Reading the interface of a minibinder for NAD(+) diphosphatase

The starting design is a 74-residue minibinder that sits against an NAD(+) diphosphatase from the Terrabacteria group, mainly through its second strand and first helix. All structures and binding changes here are computed predictions, with nothing measured in the lab.

Target: MEYCNKCGNKLTEKECINCGISEGMVAYCENCDEFKFPMYNVAVSAVICNPDFSKILLIQQYGRPKNILVAGYVNKGENLEHALIREIKEEVGLDVIDFKFNASSYYEKSNTLICNFIVRAKNENYSLTTEVDAANWFTIEKSKEAIYKGSLAEKFYNLAIEKIQSCYN

Starting design: RRLTGPGVRRIEVRFEVDGNRFRIPFEYDAERESLREIEAALLRTVYMAAFALDEAEERAMRAAYERVLAALRQ

In silico complex, binder last:
């Protein structure tokens, strides 16, 4: 059960009718007379490829030697593509010349919609921020062994590889 | 992204699983941010890391997060 973000009162549920169309039962604050529609945190993540799509960049963070993807939250007022380009520049210092939506996933534990992209970098010359411990380019074959098994990163990675091998060969 | 200024504090959420040590860096400005804002930012930071953790690592991270949160509230 959620509480109103304006007044703190406990929310109820109320049928929401918009222009004659029901949007179903939605959380409602009786005190503020306001519907509280579902809201999500939004993040981007990137399967970063070199210019000819022969290699994928994987990173390590948080002091552990596990290969994962560049990821970050979308800021208020920012769209997905700007957040994607910004995060890649901030984390690994690469310029993006092309990108394509790969897949999305909802991470319930943080109420976050993660939108993953296949990204073509301008070159392979990364420069790491202090919060990234390591980065390496892997050939497609080697990246399959390198990606952290069982992670959400691996799920996005697998989907991206399918698309790369069918579309960018 | 580096904050600057006299109120800036830099801490780490640290935990260990199977001999592997983890650190999640976090910075905030104690002079410009309220405690509520700092707590919200810390939560966002640890859950961004959680996308890259397995289940046991996430549990250890949550325990460490709670200890840091308690320290901030003192």
């Amino acid at each position: 059960m959620e509480y109103c973000n304006k007044c703190g009162n406990k929310l109820t549920e109320k049928e929401c009718i918009n222009c004659g169309i029901s949007e179903g039962m939605v959380a409602y604050c009786e005190n503020c007379d306001e519907f509280k529609f579902p809201m999500y945190n939004v993040a981007v993540s990137a399967v970063i490829c070199n210019p000819d799509f022969s290699k994928i960049l994987l990173i390590q963070q948080y002091g552990r030697p596990k290969n994962i993807l560049v990821a970050g939250y979308v800021n208020k007022g920012e769209n997905l593509e700007h957040a994607l380009i910004r995060e890649i520049k901030e984390e690994v210092g690469l310029d993006v010349i092309d990108f394509k939506f790969n897949a999305s996933s909802y991470y319930e534990k943080s109420n976050t919609l993660i939108c993953n992209f296949i990204v073509r970098a301008k070159n392979e010359n990364y420069s790491l921020t202090t919060e990234v411990d390591a980065a390496n380019w892997f050939t497609i074959e080697k990246s399959k062994e390198a990606i952290y098994k069982g992670s959400l990163a691996e799920k996005f990675y697998n989907l991206a590889i399918e698309k790369i091998q069918s579309c960018y060969n | 992204r580096r904050l600057t200024g006299p109120g800036v504090r830099r801490i780490e959420v640290r935990f260990e699983v199977d001999g592997n040590r983890f650190r999640i860096p976090f910075e905030y400005d104690a002079e410009r941010e309220s405690l509520r804002e700092i707590e919200a930012a810390l939560l966002r930071t640890v859950y961004m890391a959680a996308f890259a953790l397995d289940e046991a690592e996430e549990r250890a991270m949550r325990a460490a997060y709670e200890r840091v949160l308690a320290a901030l509230r003192q």

The binder's strand forms a backbone hydrogen bond with target Tyr62, while the helix lies across target Tyr73, Tyr107 and Ile114. The second helix adds salt bridges to target Arg64 and Lys109. Each variant is made from, and compared with, the best design so far, called the working design. Edits always name binder residues.

Binder Arg21 grazes the target's Tyr62 to Arg64 loop, and Met48 rests on target Ala71, Gly72 and Tyr73. Do R21Y and M48I together help or harm binding?

Prediction: They harm it. No reliable pose emerges, so contacts cannot tell us which edit is responsible.

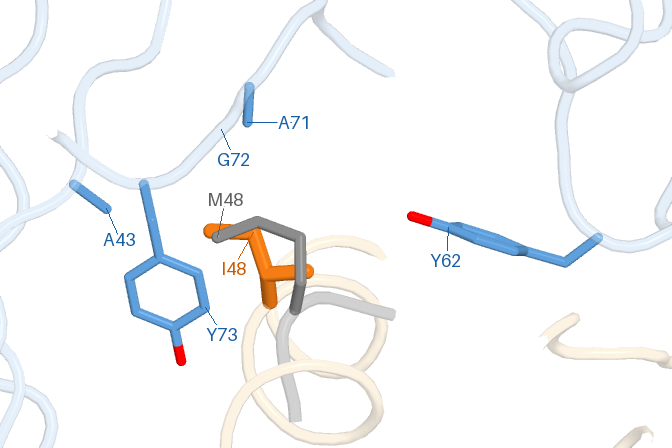
M48I near target Tyr62, Ala71, Gly72 and Tyr73, with the old side chain gray, the new one orange and target residues blue. Each close-up shows one of several predicted models, with close polar atoms joined by dashes; the discussion ignores those that don't recur across predictions.

Does M48F alone, replacing that same methionine against the target's strand, make the binder less effective?

Prediction: Yes, less effective. Its placement is uncertain, but a rigid ring may fit poorly where flexible methionine can follow the target's backbone.

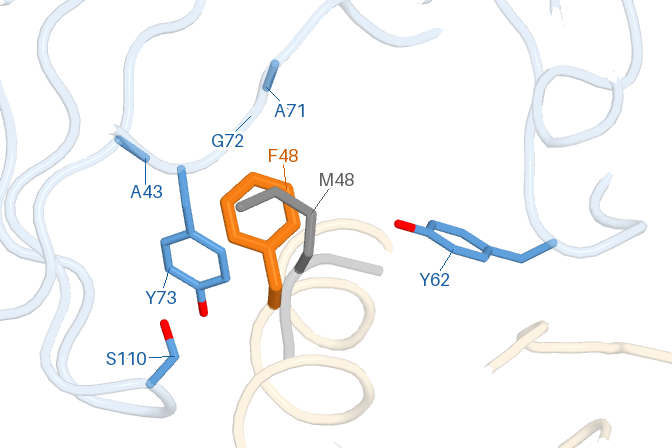
M48F beside target Ala71, Gly72 and Tyr73.

In the binder's first helix, Tyr47 leans on target Lys109 and Ser110, and Ala50 on target Tyr107. Is it true that Y47W with A50Y binds less tightly?

Prediction: True, it binds less tightly. There is no dependable pose to inspect, though enlarging both side chains could crowd this helix face.

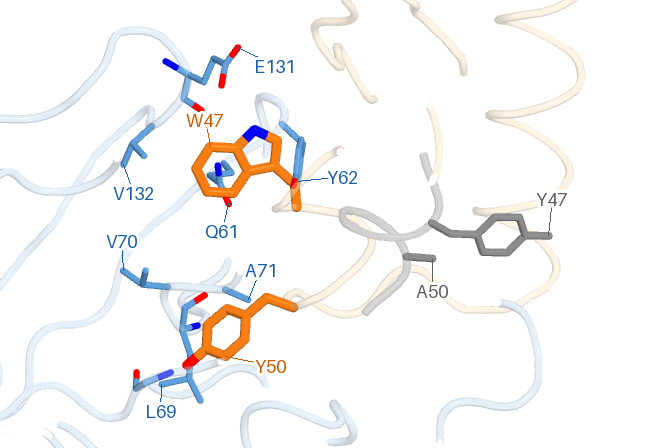
Y47W and A50Y laid onto the earlier design's pose, with target Gln61, Tyr62, Leu69 and Glu131.

Binder Arg44, also in that helix, lies against target Tyr73 and shares a backbone hydrogen bond with it. Does R44Y hurt binding?

Prediction: Yes, binding suffers. The new contacts are unclear; tyrosine may lack arginine's flexible reach to a hydrogen-bond partner. The starting design remains the working design.

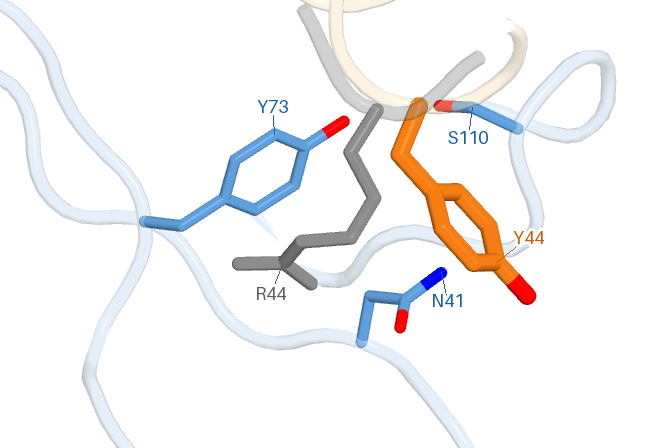
R44Y with target Asn41, Tyr73 and Ser110.

Binder Phe51 reaches from the first helix to target Tyr107, Thr112 and Ile114. Does F51I raise, lower or preserve binding?

Prediction: It raises binding, and F51I is carried forward. Ile51 keeps target Tyr107 and Ile114 and trades Thr112 for Leu152. A smaller, branched side chain probably suits this hydrophobic patch, even though contacts elsewhere loosen, including binder Asp54's hydrogen bond to target Tyr148.

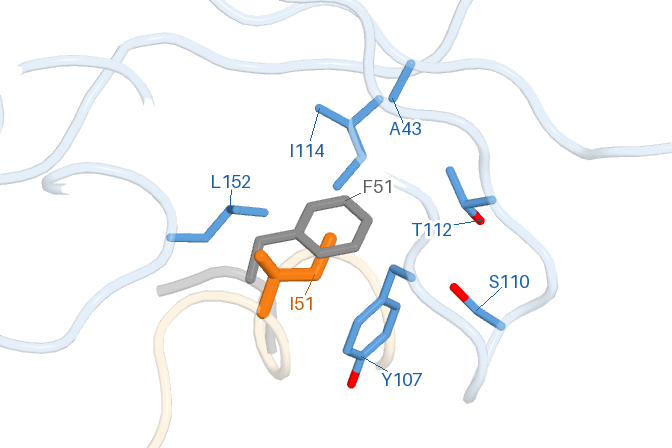
F51I among target Tyr107, Thr112, Ile114 and Leu152.

Binder Arg44 now also hydrogen-bonds to target Asn41, and Glu58 in the second helix pairs with target Lys109. Do R44M and E58K help or harm?

Prediction: They harm binding greatly, leaving no trustworthy pose. Methionine lacks arginine's hydrogen-bond donors, and lysine would face another positive charge; either could contribute.

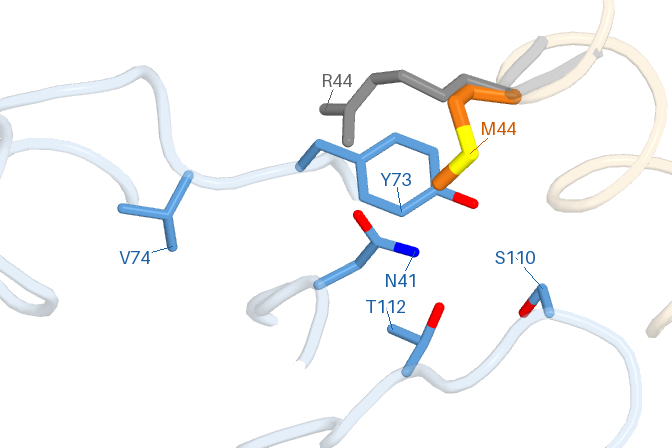
R44M near target Asn41 and Tyr73.

Binder Ala49 touches target Tyr62, and Ile51 occupies the hydrophobic patch. Do A49V and I51L make the binder less effective?

Prediction: Yes, far less effective, with its position unresolved. Valine may be too bulky beside the target's ring, or leucine's different branching may suit the patch poorly.

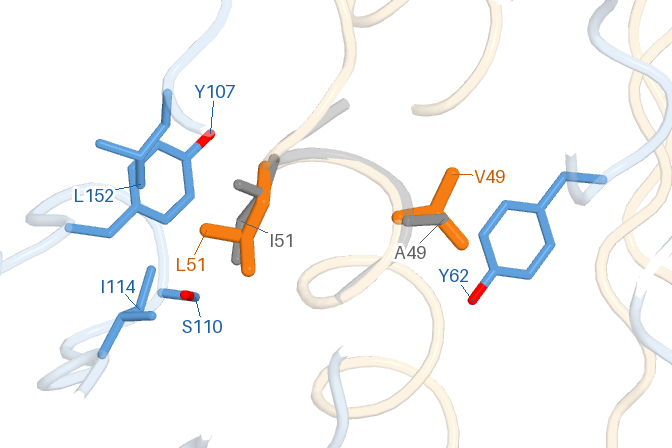
I51L and A49V with target Tyr62, Tyr107, Ile114 and Leu152.

On the binder's strand, Arg21 only brushes target Tyr62 and Gly63. Is it true that R21P binds less tightly?

Prediction: False; binding is roughly equal, and the edit is not kept. Proline makes the same glancing contacts, suggesting that the arginine side chain adds little. Binder Ile51 loses touch with target Leu152 at no evident cost.

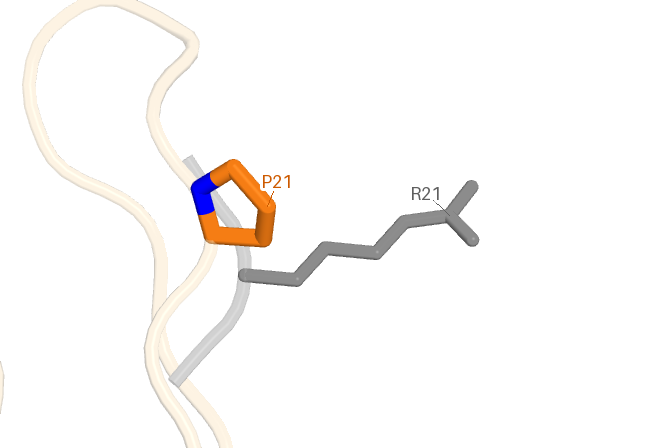
R21P, with no target residue close enough to draw.

Binder Arg23 holds target Tyr62 by packing and a backbone hydrogen bond, and forms a salt bridge with target Asp133. Binder Ala49 meets the same tyrosine. Do R23Q and A49S hurt binding?

Prediction: Yes, binding suffers badly. No clear pose results, but glutamine gives up the charge needed for the salt bridge, and serine puts a polar group at a packing contact. Both are plausible costs.

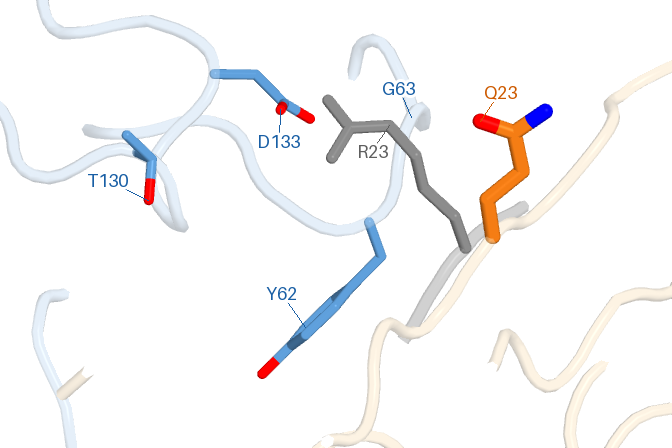
R23Q near target Tyr62, Thr130 and Asp133.

R23G removes that salt-bridging side chain, while I51V shortens the one against target Tyr107, Ile114 and Leu152. Does the pair raise, lower or preserve binding?

Prediction: It lowers binding. Gly23 retains only the backbone bond to target Tyr62, and Val51 no longer reaches target Leu152. The lost contacts seem to outweigh a new backbone hydrogen bond between binder Ala50 and target Tyr107.

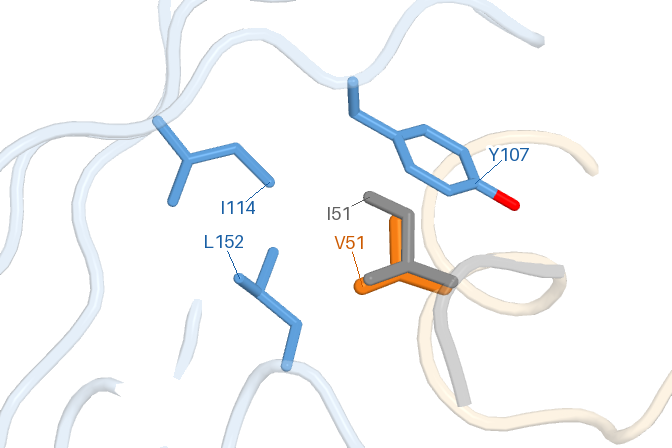
I51V with target Tyr107, Ile114 and Leu152.

Does I51T alone, placing a hydroxyl where isoleucine meets those three target residues, help or harm?

Prediction: Neither, really, so Ile51 stays. Thr51 touches only target Tyr107, while binder Tyr47 regains target Lys109. Threonine branches close to the backbone as isoleucine does, so compact shape may matter more than covering the whole patch.

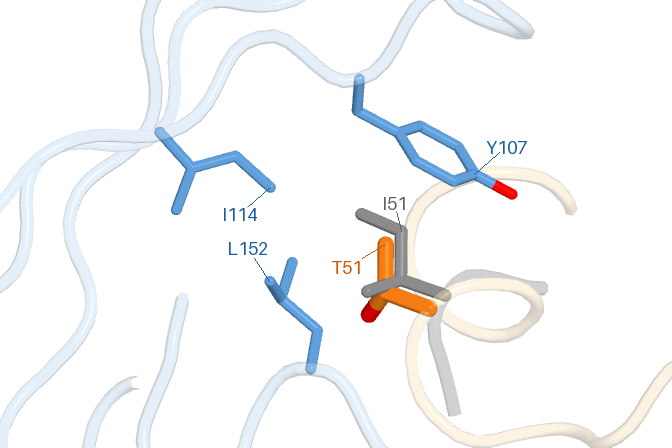
I51T with target Tyr107, Ile114 and Leu152.

Binder Arg21 skims the target's loop, whereas Glu57 in the second helix forms a salt bridge with target Arg64. Do R21W and E57L make the binder less effective?

Prediction: Yes, much less effective, and no convincing pose remains. Losing the charge pair is a likely cause, though tryptophan's bulk may also interfere.

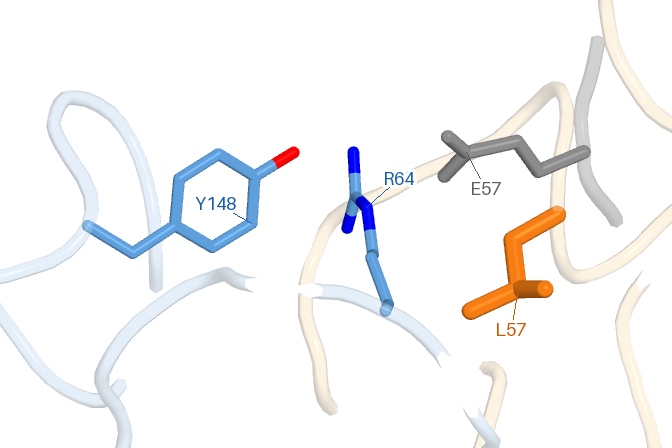
E57L laid onto the earlier design's pose, with target Arg64 and Tyr148.

Ile24 on the binder's strand rests on target Tyr62, and Met48 on target Gly72 and Tyr73. Is it true that I24V with M48Y binds less tightly?

Prediction: True, far less tightly. The contacts cannot be read reliably, but the result echoes M48F and suggests that position 48 accommodates rings poorly.

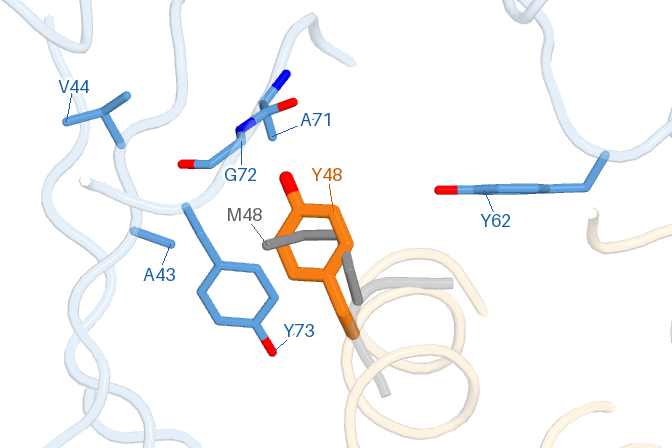
M48Y near target Ala71, Gly72 and Tyr73.

Binder Arg23 pairs with target Asp133, and the loop residue Asp54 lightly touches target Arg64 and Tyr148. Do the charge reversals R23E and D54K hurt binding?

Prediction: Yes, severely. Although the pose is uncertain, each could create repulsion: glutamate near target Asp133, and lysine near target Arg64.

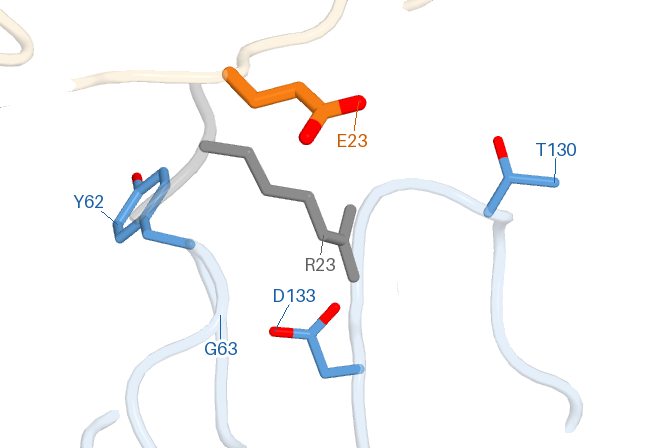
R23E laid onto the earlier design's pose, with target Tyr62, Thr130 and Asp133.

Binder Leu3 lies in a loop with no lasting target contact, while Ile24 meets target Tyr62. Do L3R and I24V raise, lower or preserve binding?

Prediction: They preserve it, and the working design is unchanged. Arg3 finds no steady partner, and valine appears large enough to maintain the tyrosine contact. Binder Leu53 gains target Arg64 as Ile51 loses target Leu152. This tolerance points to M48Y as the likelier problem in the earlier pairing.

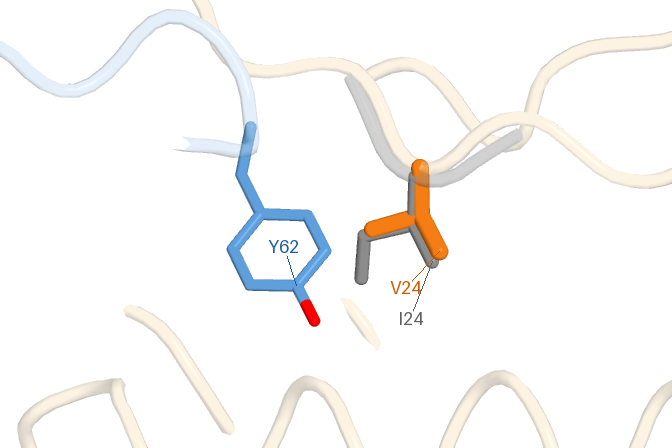
I24V beside target Tyr62.

Binder Tyr47 sits against target Ser110, and Ile24 against target Tyr62. Do I24V and Y47N help or harm?

Prediction: They help, and both are carried forward. Each new residue keeps its partner. Binder Glu57 gains packing against target Arg64, while packing on target Leu152 and Lys109 is lost. A small polar residue may suit the target's Ser110 loop, but Y47N is not tested alone, and the contacts do not clearly explain the gain.

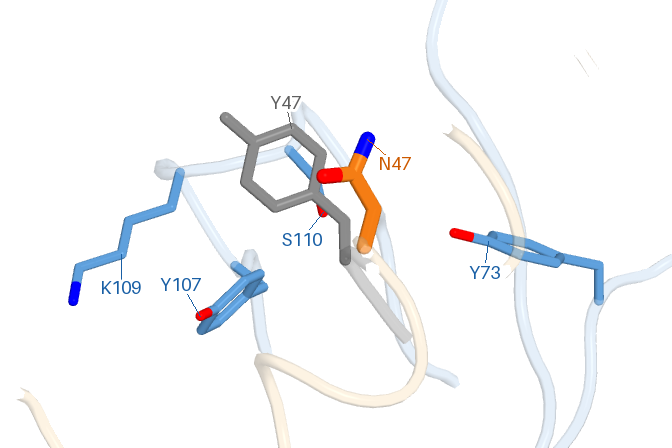
Y47N near target Tyr107, Lys109 and Ser110.

On the binder's strand, Asn20 has no stable partner and Phe22 leans on target Arg64. Do N20Q and F22G make the binder less effective?

Prediction: No, more effective, and both are kept. Gln20 now lies against target Arg64, which Gly22 scarcely touches. That arginine's backbone hydrogen bond with the binder moves from Ala52 to Arg21. Binder Ala52 also gains target Tyr62, and Arg2 hydrogen-bonds to target Thr130. Removing the ring may let the target's loop settle against the strand, though the two edits cannot be separated.

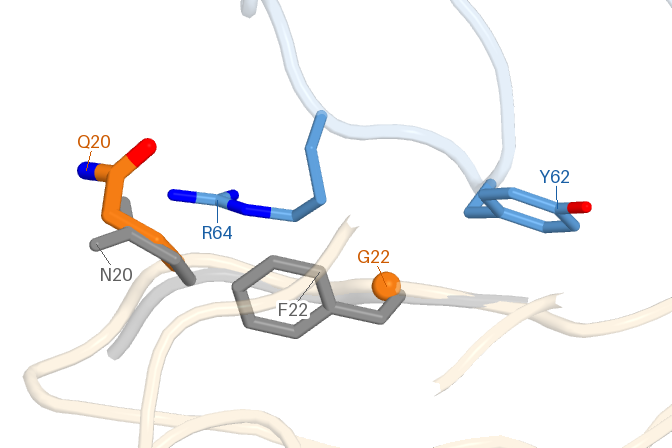
F22G and N20Q with target Tyr62 and Arg64.

This working design is the best overall. It carries N20Q, F22G, I24V, Y47N and F51I, has a confidently modelled interface, and is predicted to bind far better than the start.

Final design: RRLTGPGVRRIEVRFEVDGQRGRVPFEYDAERESLREIEAALLRTVNMAAIALDEAEERAMRAAYERVLAALRQ

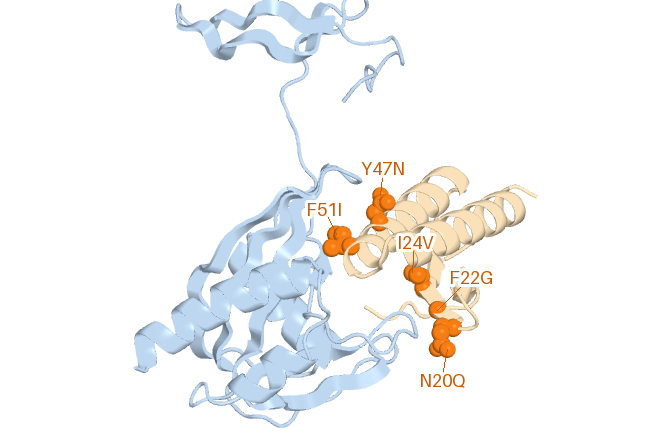
The final complex, with the target pale blue, the binder pale orange and side chains that differ from the start as orange spheres.

For this target, the predictions favor flexible methionine at binder position 48 against target Gly72 and Tyr73, and compact, branched isoleucine or threonine at 51 against target Tyr107. Around target Tyr62, they favor backbone pairing with the binder's strand, valine or isoleucine at 24 and alanine at 49. Asparagine at 47, and glutamine at 20 with glycine at 22, do well in the combinations tried.

The favored polar contacts join binder Arg23 to target Asp133, Arg44 to target Asn41 and Tyr73, and the acidic Asp54, Glu57 and Glu58 to target Lys66, Arg64 and Lys109, although most of this evidence comes from paired edits. The predictions argue against removing or reversing those charges, putting aromatic rings at 44 or 48, and enlarging 47 and 50 together.